The target was the immunity protein Imm6 from Clostridium, possibly a single domain of it, and the binding site lay across several of its strands and the adjoining loops.

Target sequence: MNTQDIIDFLEDNDISEIEELKSDDESIILKLYYDFDQDETSAARAYANEESDVEEDSDEWYRDWYLAYLYDIAKDTLEEILEEMNEEFNTSSLLKIIPDNASSSEYMKFAAIVCSEEYEEDLEEELNDYV

Starting antibody Fv: VH: EVKLEESGGGLVQPGGSMKLSCAASGFTFPQGPTDWVRQSPEKGLEWVAEIKNIPGSQAIHYAESVKGRFTVSRDDSKSSVYLQMNSLRAEDTGIYYCSGRGYDYWGQGTLVTVSA VL: QVVLTQSPGIMSASPGEKVTITCSASSSVFIVYWFQQKPGTSPKLWIYSTSILQSGVPARFRGSGSGTSYSLTISRMEAEDAATYYCQQAFNLPVTFGGGTKLEIK

Predicted starting complex, target first:
């Protein structure tokens, strides 16, 4: 597994701010940012307003509906990119959100572990040290 | 690695004006909030202003102590964020830092001294 | 505004000693950040999201807490850990910082 090939693949898929939290021959752990565009934030607002009974922009509206929708978009999109990466490089990966404050709802931070398919360690246990 | 660099500090008289710049090294200023934080021996670290959700001016917030005197702006074509400081007071003296992606990235700071 | 009170304001620790720095918030916050600053340099993000170490931060550091009570712990003090540490919240505007804890090596 070549770290630079993984980073180049992610950059080719519009993931431009990649930080290596851990890098060795067996596995790498990366910090990623998913930036929301206006279509995504508008959809999240529409979802929160249409599907919830709570007041728009309240703490519950924001936390349980608006951000939950954005989280699903970001996670699903990043996982699709990682799945394509895994097929190209014969790797396995796991993705977890890094918690952040409400003032950063314009983006979400994630940690990803990437390893060869033959790597036998518990990916979630290893990744949890970085989220 | 994204690096931020502040510039524009110096000595200024009370009541004067000064404009600080925050530029990203490399090509593109990172998305997300950009904050101005100042530091003095008397007050420690003090948040000054935040700009987020480009291009919305409604996403700009100021500390009460600077509201009406300071203006934050962003120019994506120059990969820069600015802090226009007017009606400066002695208590505005300090090292001014910009931070990006909220507080993930910090510049080295630029010194502003407001003294008669 | 949320007031962050750090304790102690200044302390000394011998090499190998466990160090705990606390940050108390006047009202509940979601997460805190910790910054390390050495003289003549800018603050550096040290621990984000309460407990996650920034890249390059030694594993002897740990962050923990919730609500109004947060802490930074060094399991075994080293000379390079001597610095001033600041906690910060940005959950509620205005963004506020703690007063800092100056950690010195004996």
């Amino acid at each position: 597994m070549n770290t630079q090939d993984i980073i180049d693949f992610l950059e080719d898929n519009d993931i431009s701010e990649i930080e290596e939290l851990k890098s060795d021959d067996e596995s790498i752990i990366l910090k990623l940012y998913y930036d929301f565009d206006q279509d995504e934030t508008s959809a999240a607002r529409a979802y929160a307003n249409e599907e919830s009974d709570v007041e728009e922009d309240s703490d519950e509206w924001y936390r349980d509906w608006y951000l939950a929708y954005l989280y699903d978009i970001a996670k699903d999109t990043l996982e699709e990119i990682l799945e394509e990466m895994n097929e190209e490089f014969n790797t396995s990966s796991l993705l977890k959100i890094i918690p952040d404050n409400a003032s950063s709802s314009e983006y979400m931070k994630f940690a990803a572990i990437v390893c060869s398919e033959e790597y036998e360690e518990d990916l979630e246990e290893e990744l949890n040290d970085y989220v | 690695e994204v690096k931020l660099e502040e510039s524009g500090g110096g000595l200024v008289q009370p009541g004067g004006s000064m404009k600080l710049s925050c530029a990203a090294s490399g090509f593109t200023f990172p998305q997300g909030p950009t904050d101005w934080v100042r530091q003095s021996p008397e007050k420690g670290l003090e948040w000054v202003a935040e700009i987020k959700n480009i291009p919305g001016s409604q996403a700009i917030h100021y500390a009460e102590s600077v509201k009406g005197r300071f203006t934050v702006s962003r120019d994506d074509s120059k990969s820069s964020v600015y802090l226009q400081m007017n009606s400066l007071r002695a208590e505005d003296t300090g090292i001014y830092y910009c931070s990006g992606r909220g507080y993930d990235y910090w510049g080295q700071g630029t010194l502003v001294t407001v003294s008669a | 505004q949320v007031v962050l009170t750090q304790s102690p304001g200044i302390m000394s620790a011998s090499p190998g000693e466990k160090v705990t720095i606390t940050c108390s918030a006047s009202s509940s916050v979601f997460i805190v950040y910790w910054f390390q600053q050495k003289p003549g340099t800018s603050p550096k993000l040290w621990i984000y999201s309460t407990s996650i170490l920034q890249s390059g931060v030694p594993a002897r550091f740990r962050g923990s807490g919730s609500g109004t009570s947060y802490s930074l712990t060094i399991s075994r003090m080293e000379a390079e850990d001597a610095a001033t540490y600041y906690c910060q919240q940005a959950f509620n505007l205005p963004v506020t910082f703690g007063g800092g804890t100056k950690l010195e090596i004996k």

Binder residues carry the prefix HC (heavy chain) or LC (light chain) and are numbered sequentially along each chain; unprefixed residues belong to the target. All structures and outcomes were computed, and none was tested by experiment.

In the starting model, CDR-H3 met the charged strand residues E17's neighbors K31, D35 and K109, along with E17 itself and the aromatic Y33 and Y107. The light chain covered the loop from I98 to N101 and the terminal Y130 and V131. Each mutant was built on the best design so far, called the reference, and compared with it.

## Mutant 1: HC 105

HC Y105->T replaced a CDR-H3 tyrosine that only grazed E17 and Y33. The mutant ranked lower, and no reliable complex was predicted. Such light contact hardly explained the loss, so the ring may have supported the loop itself.

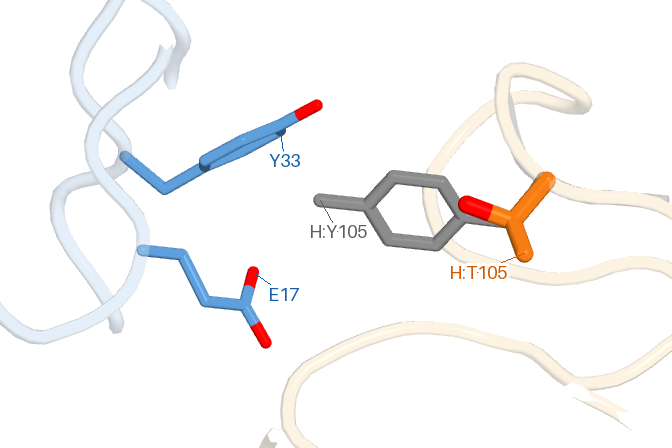
HC Y105->T is overlaid on the reference pose near E17 and Y33, with the old side chain gray, the new one orange and target residues blue. Only one of the repeated predictions is pictured each time, with dashes for its possible hydrogen bonds; some don't hold up in repeat predictions, and the text doesn't count them.

## Mutant 2: HC 102

HC G102->L added bulk where a CDR-H3 glycine brushed Y107. Predicted binding was weaker, with no dependable pose. The position may have lacked room or needed glycine's backbone freedom.

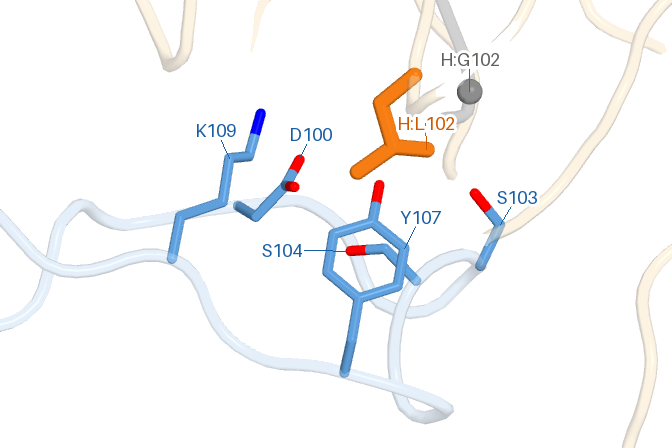
HC G102->L is overlaid on the reference pose among D100, S103, S104, Y107 and K109.

## Mutant 3: HC 101

HC R101->P removed a CDR-H3 arginine that formed salt bridges with E17 and D35, lay against Y33 and Y107, and made a backbone hydrogen bond to Y107. The calculation disfavored it and found no convincing placement. Proline offered neither the charge nor the reach that probably anchored this loop.

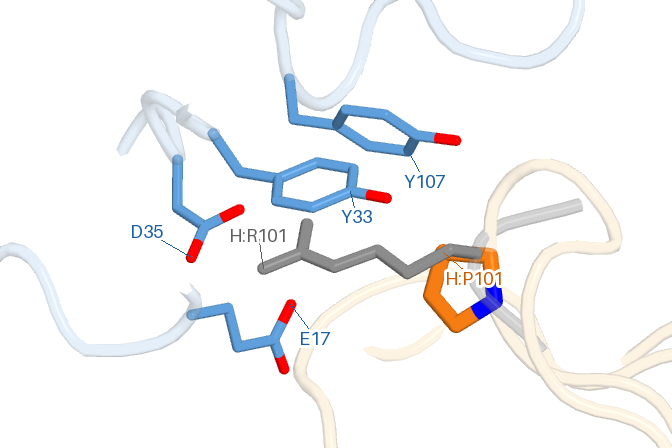
HC R101->P is overlaid on the reference pose beside E17, Y33, D35 and Y107.

## Mutant 4: HC 101 and 105

HC R101->Q + HC Y105->V changed both the arginine bridging E17 and D35 and the tyrosine skimming E17 and Y33. The pair was predicted to diminish binding, and the pose became uncertain. Neutral glutamine could not form salt bridges, though either replacement might have been responsible.

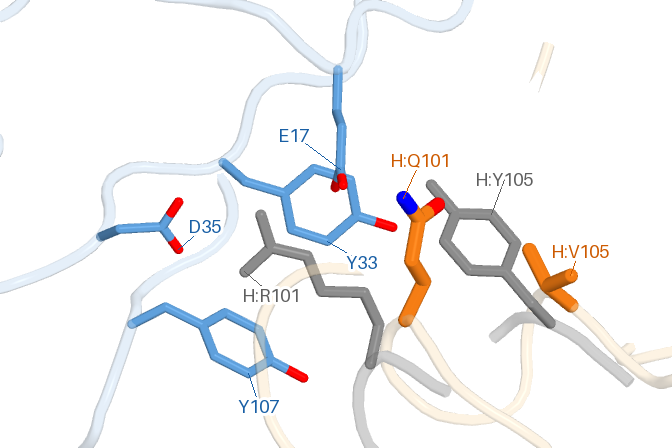
HC R101->Q + HC Y105->V is overlaid on the reference pose near E17, Y33, D35 and Y107.

## Mutant 5: HC 105 and LC 30

HC Y105->L + LC F30->S removed two lightly engaged rings, one by E17 and Y33, the other in CDR-L1 by D100. This mutant ranked lower and lacked a trustworthy pose. The sparse original contacts gave no clear reason.

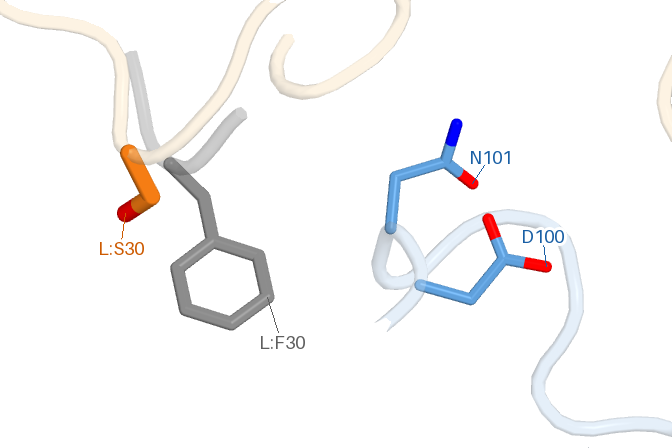
LC F30->S is overlaid on the reference pose near D100 and N101.

## Mutant 6: HC 52 and LC 49

HC K52->L + LC S49->M replaced a CDR-H2 lysine resting on E106 and a CDR-L2 serine hydrogen-bonded to the P99 backbone. Together they were predicted to weaken binding, leaving no reliable complex. Both put hydrophobic groups at polar contacts, a plausible cost that could not be apportioned between them.

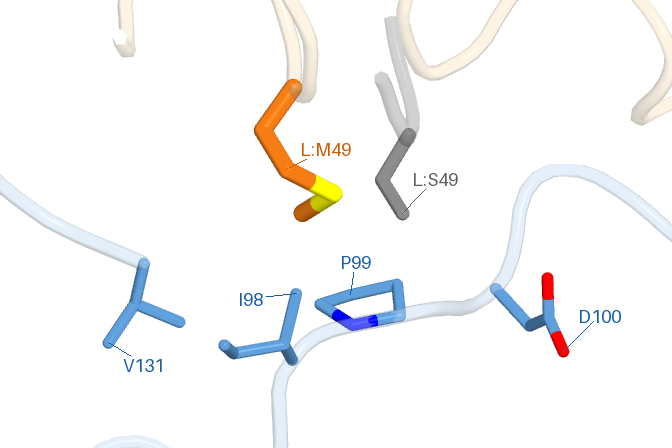
LC S49->M is shown with I98, P99, D100 and V131.

## Mutant 7: HC 105 and LC 54

HC Y105->K + LC Q54->T altered the tyrosine near E17 and Y33 and a CDR-L2 glutamine that just reached E19 and K31. The mutant was disfavored by the calculation, which settled on no pose. A positive charge near E17 might have seemed suitable, but it did not make up for whatever this pair removed.

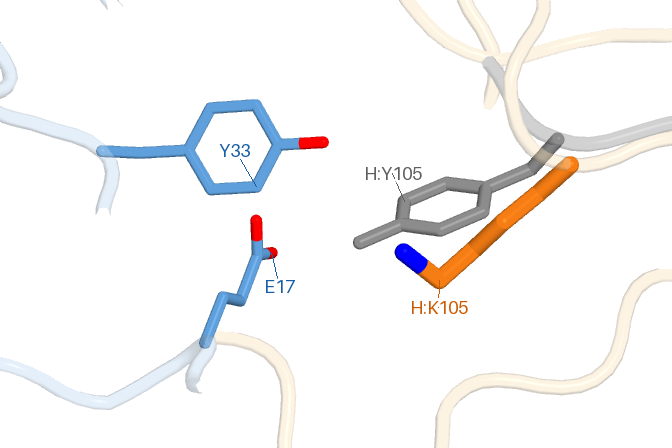
HC Y105->K is overlaid on the reference pose beside E17 and Y33.

## Mutant 8: HC 104 and LC 91

HC D104->E + LC F91->W enlarged two residues. The CDR-H3 aspartate had formed salt bridges with K31 and K109 and a hydrogen bond with Y33, while the CDR-L3 phenylalanine had grazed N101 and A102. The pair was predicted to boost binding and became the reference.

HC E104 kept the hydrogen bond and packed against Y33, but lost its salt bridges in this model and approached the like-charged E17. LC W91 settled onto A102. Elsewhere, HC Q31 hydrogen-bonded to the F36 and E106 backbones and HC K52 reached S103, while LC Y48 left I98. Added packing may have outweighed the poorer charge pairing, though neither replacement was tested alone.

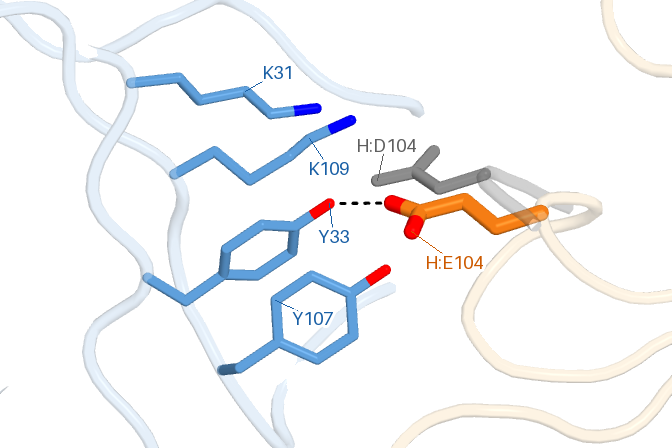
HC D104->E is shown with K31, Y33, Y107 and K109.

## Mutant 9: HC 32 and 101

HC G32->H + HC R101->T changed a CDR-H1 glycine lying lightly against E106 and Y107, and the arginine paired with E17 and D35. Predicted binding was far weaker, without a credible pose. Losing the salt bridges was a likely cause, and histidine may have added crowding.

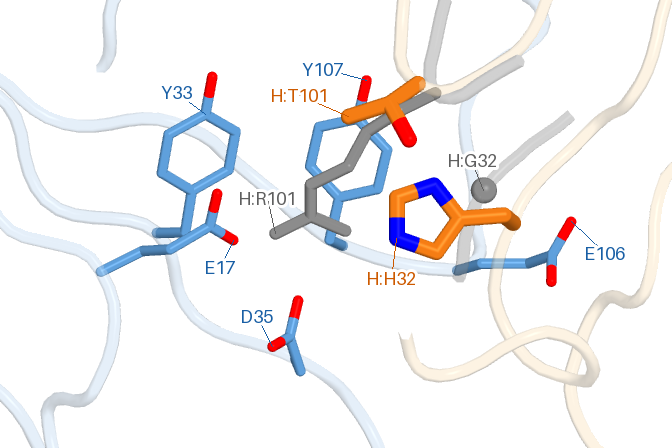
HC G32->H + HC R101->T is overlaid on the reference pose near E17, Y33, D35, E106 and Y107.

## Mutant 10: HC 104 and LC 30

HC E104->L + LC F30->W replaced the glutamate bonded to Y33 and a phenylalanine that now rested on P99. The mutant ranked far lower and could not be placed reliably. Leucine could neither bond to Y33 nor complement the nearby lysines, although the larger ring may also have fitted poorly.

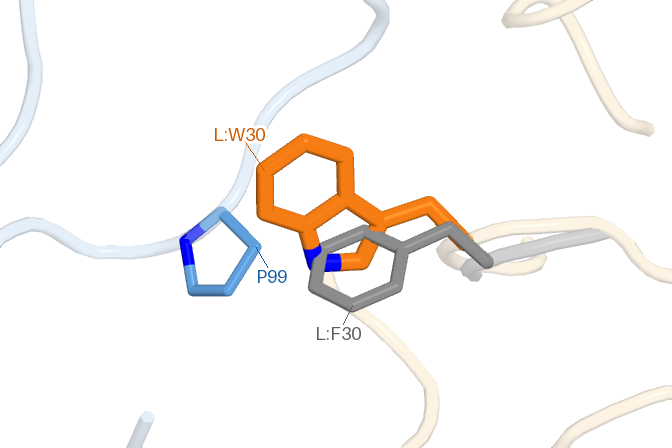
LC F30->W is overlaid on the reference pose beside P99.

## Mutant 11: HC 56

HC G56->N gave a side chain to a CDR-H2 position in marginal contact with R45 and D57. It was favored by the calculation and carried forward.

The asparagine itself only brushed Q38. However, HC I54 packed against E106, HC E104 gained a salt bridge with K109, and LC Y48 returned to I98. The recently gained contacts of HC Q31 and HC K52 disappeared. The benefit was probably indirect, through a shift in the loop or the overall pose.

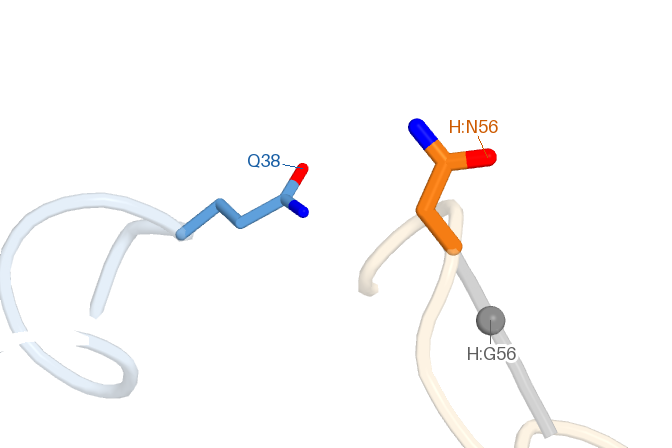
HC G56->N is shown near Q38, with the earlier binder overlaid on the new pose.

## Mutant 12: HC 31

HC Q31->K replaced a CDR-H1 glutamine by then in slight contact with S16 and D35. It was predicted to strengthen binding, and the mutant became the reference. The lysine packed against D35. Its positive charge probably suited this acidic patch, although no salt bridge was modelled.

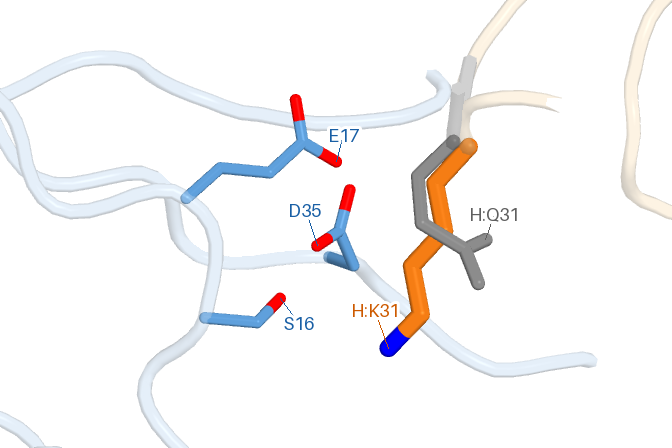
HC Q31->K is shown with S16, E17 and D35.

## Mutant 13: HC 101

HC R101->I exchanged the arginine, still paired with E17 and D35 and lying on Y33, for a branched hydrophobic residue. This was predicted to diminish binding greatly, and no dependable pose remained. As with proline, glutamine and threonine, the missing long, positive side chain was the likeliest explanation.

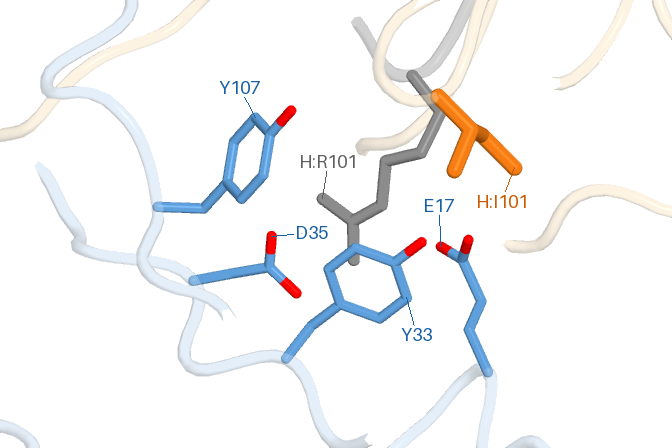
HC R101->I is overlaid on the reference pose beside E17, Y33, D35 and Y107.

## Mutant 14: HC 55 and LC 92

HC P55->A + LC N92->Y changed a CDR-H2 proline that grazed Q38 and a CDR-L3 asparagine with no consistent target contact. The mutant ranked higher and took over as the reference.

HC A55 remained marginal, whereas LC Y92 packed against the helical residue D59 and hydrogen-bonded to it. LC F30 moved from P99 to R63, HC P33 met E106, and HC K31 gained a backbone hydrogen bond with E17. Extending the interface onto the helix plausibly helped, but the alanine's share was unknown.

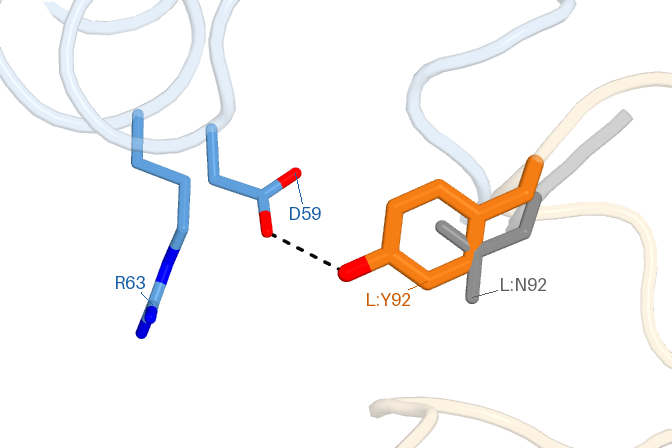
LC N92->Y is shown with D59 and R63.

## Mutant 15: HC 52

HC K52->N shortened the lysine that lay against E106 and now hydrogen-bonded to the S103 backbone. Predicted binding was weaker. Asparagine still touched E106 but lost the S103 bond, and the bond between HC K31 and E17 also went. Lysine's length and charge seemed to suit this spot better.

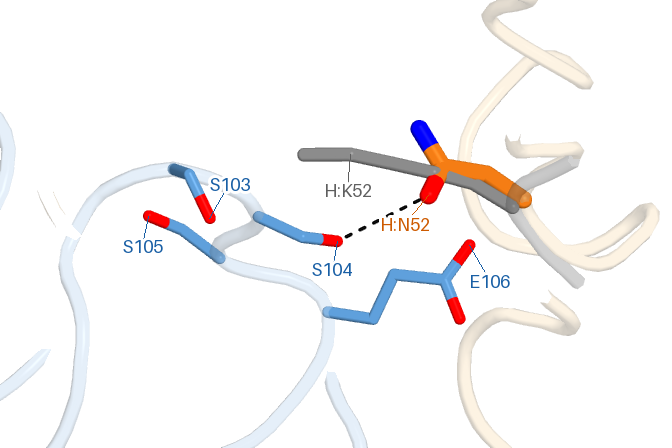
HC K52->N is shown with S103, S104, S105 and E106.

## Mutant 16: HC 33 and LC 48

HC P33->A + LC Y48->A trimmed a CDR-H1 proline packed against E106 and Y107 and a framework tyrosine resting on I98. The calculation disfavored the pair.

HC A33 made a backbone hydrogen bond with E106, and CDR-H2 gained contacts with D37, T41 and E106. However, LC A48 no longer held the target, HC K31 lost its bond to E17, and LC L93 left S103. The new contacts apparently did not repay the lost ring packing.

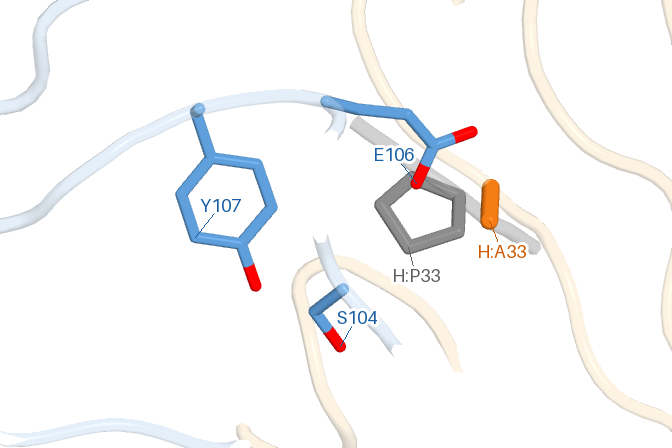
HC P33->A is shown with S104, E106 and Y107.

## Mutant 17: HC 102

HC G102->T placed a small polar side chain on the glycine bordering Y107. The mutant ranked lower. Threonine packed against S104 and hydrogen-bonded to Y107, while LC L93 lost contact with S103. As with leucine, added bulk or reduced flexibility may have disturbed the fit, here despite new local contacts.

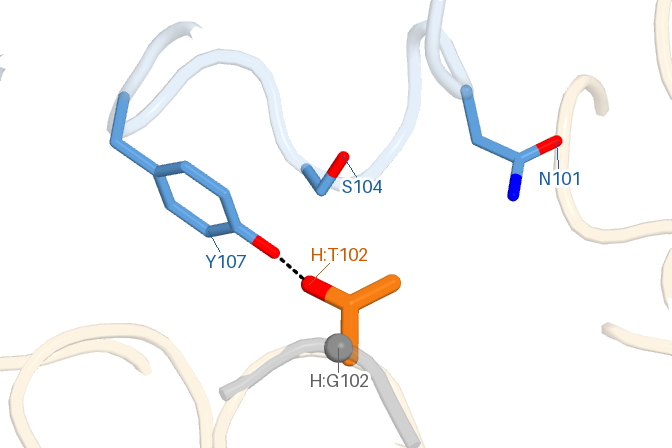
HC G102->T is shown with N101, S104 and Y107.

## The best design

Mutant 14 was the best overall, ranking far higher than the start with a confidently predicted interface. It carried HC Q31->K + HC P55->A + HC G56->N + HC D104->E + LC F91->W + LC N92->Y.

Final sequence: VH: EVKLEESGGGLVQPGGSMKLSCAASGFTFPKGPTDWVRQSPEKGLEWVAEIKNIANSQAIHYAESVKGRFTVSRDDSKSSVYLQMNSLRAEDTGIYYCSGRGYEYWGQGTLVTVSA VL: QVVLTQSPGIMSASPGEKVTITCSASSSVFIVYWFQQKPGTSPKLWIYSTSILQSGVPARFRGSGSGTSYSLTISRMEAEDAATYYCQQAWYLPVTFGGGTKLEIK

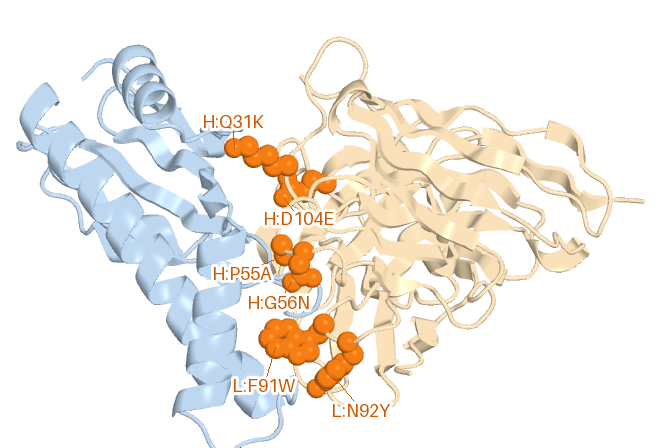
The final complex is shown with the target pale blue, the binder pale orange and the side chains differing from the start as orange spheres.

## What the predictions favored

The predictions favored matched charges around Y33 and Y107. Arginine at HC 101 paired with E17 and D35, and lysine suited HC 31 beside D35 and HC 52 beside E106. An acid at HC 104 bonded to Y33 and, in the final model, bridged K31 and K109 despite lying near E19.

On the light chain, the favored design spread rings across the target's loop and helix: LC W91 on N101, A102 and R63, LC Y92 on D59, LC F30 on R63, and LC Y48 on I98. Hydroxyls supplied hydrogen bonds, from LC Y33 to D100 and K109 and from LC S49 to the P99 backbone, while LC I52 covered Y130 and V131.

The calculation argued against removing the charge at HC 101 or HC 52, adding bulk at HC G102, and replacing HC Y105 despite its slight contact. Evidence against hydrophobic residues at HC 104 and LC 49, or alanines at HC 33 and LC 48, came only from paired replacements and was less certain.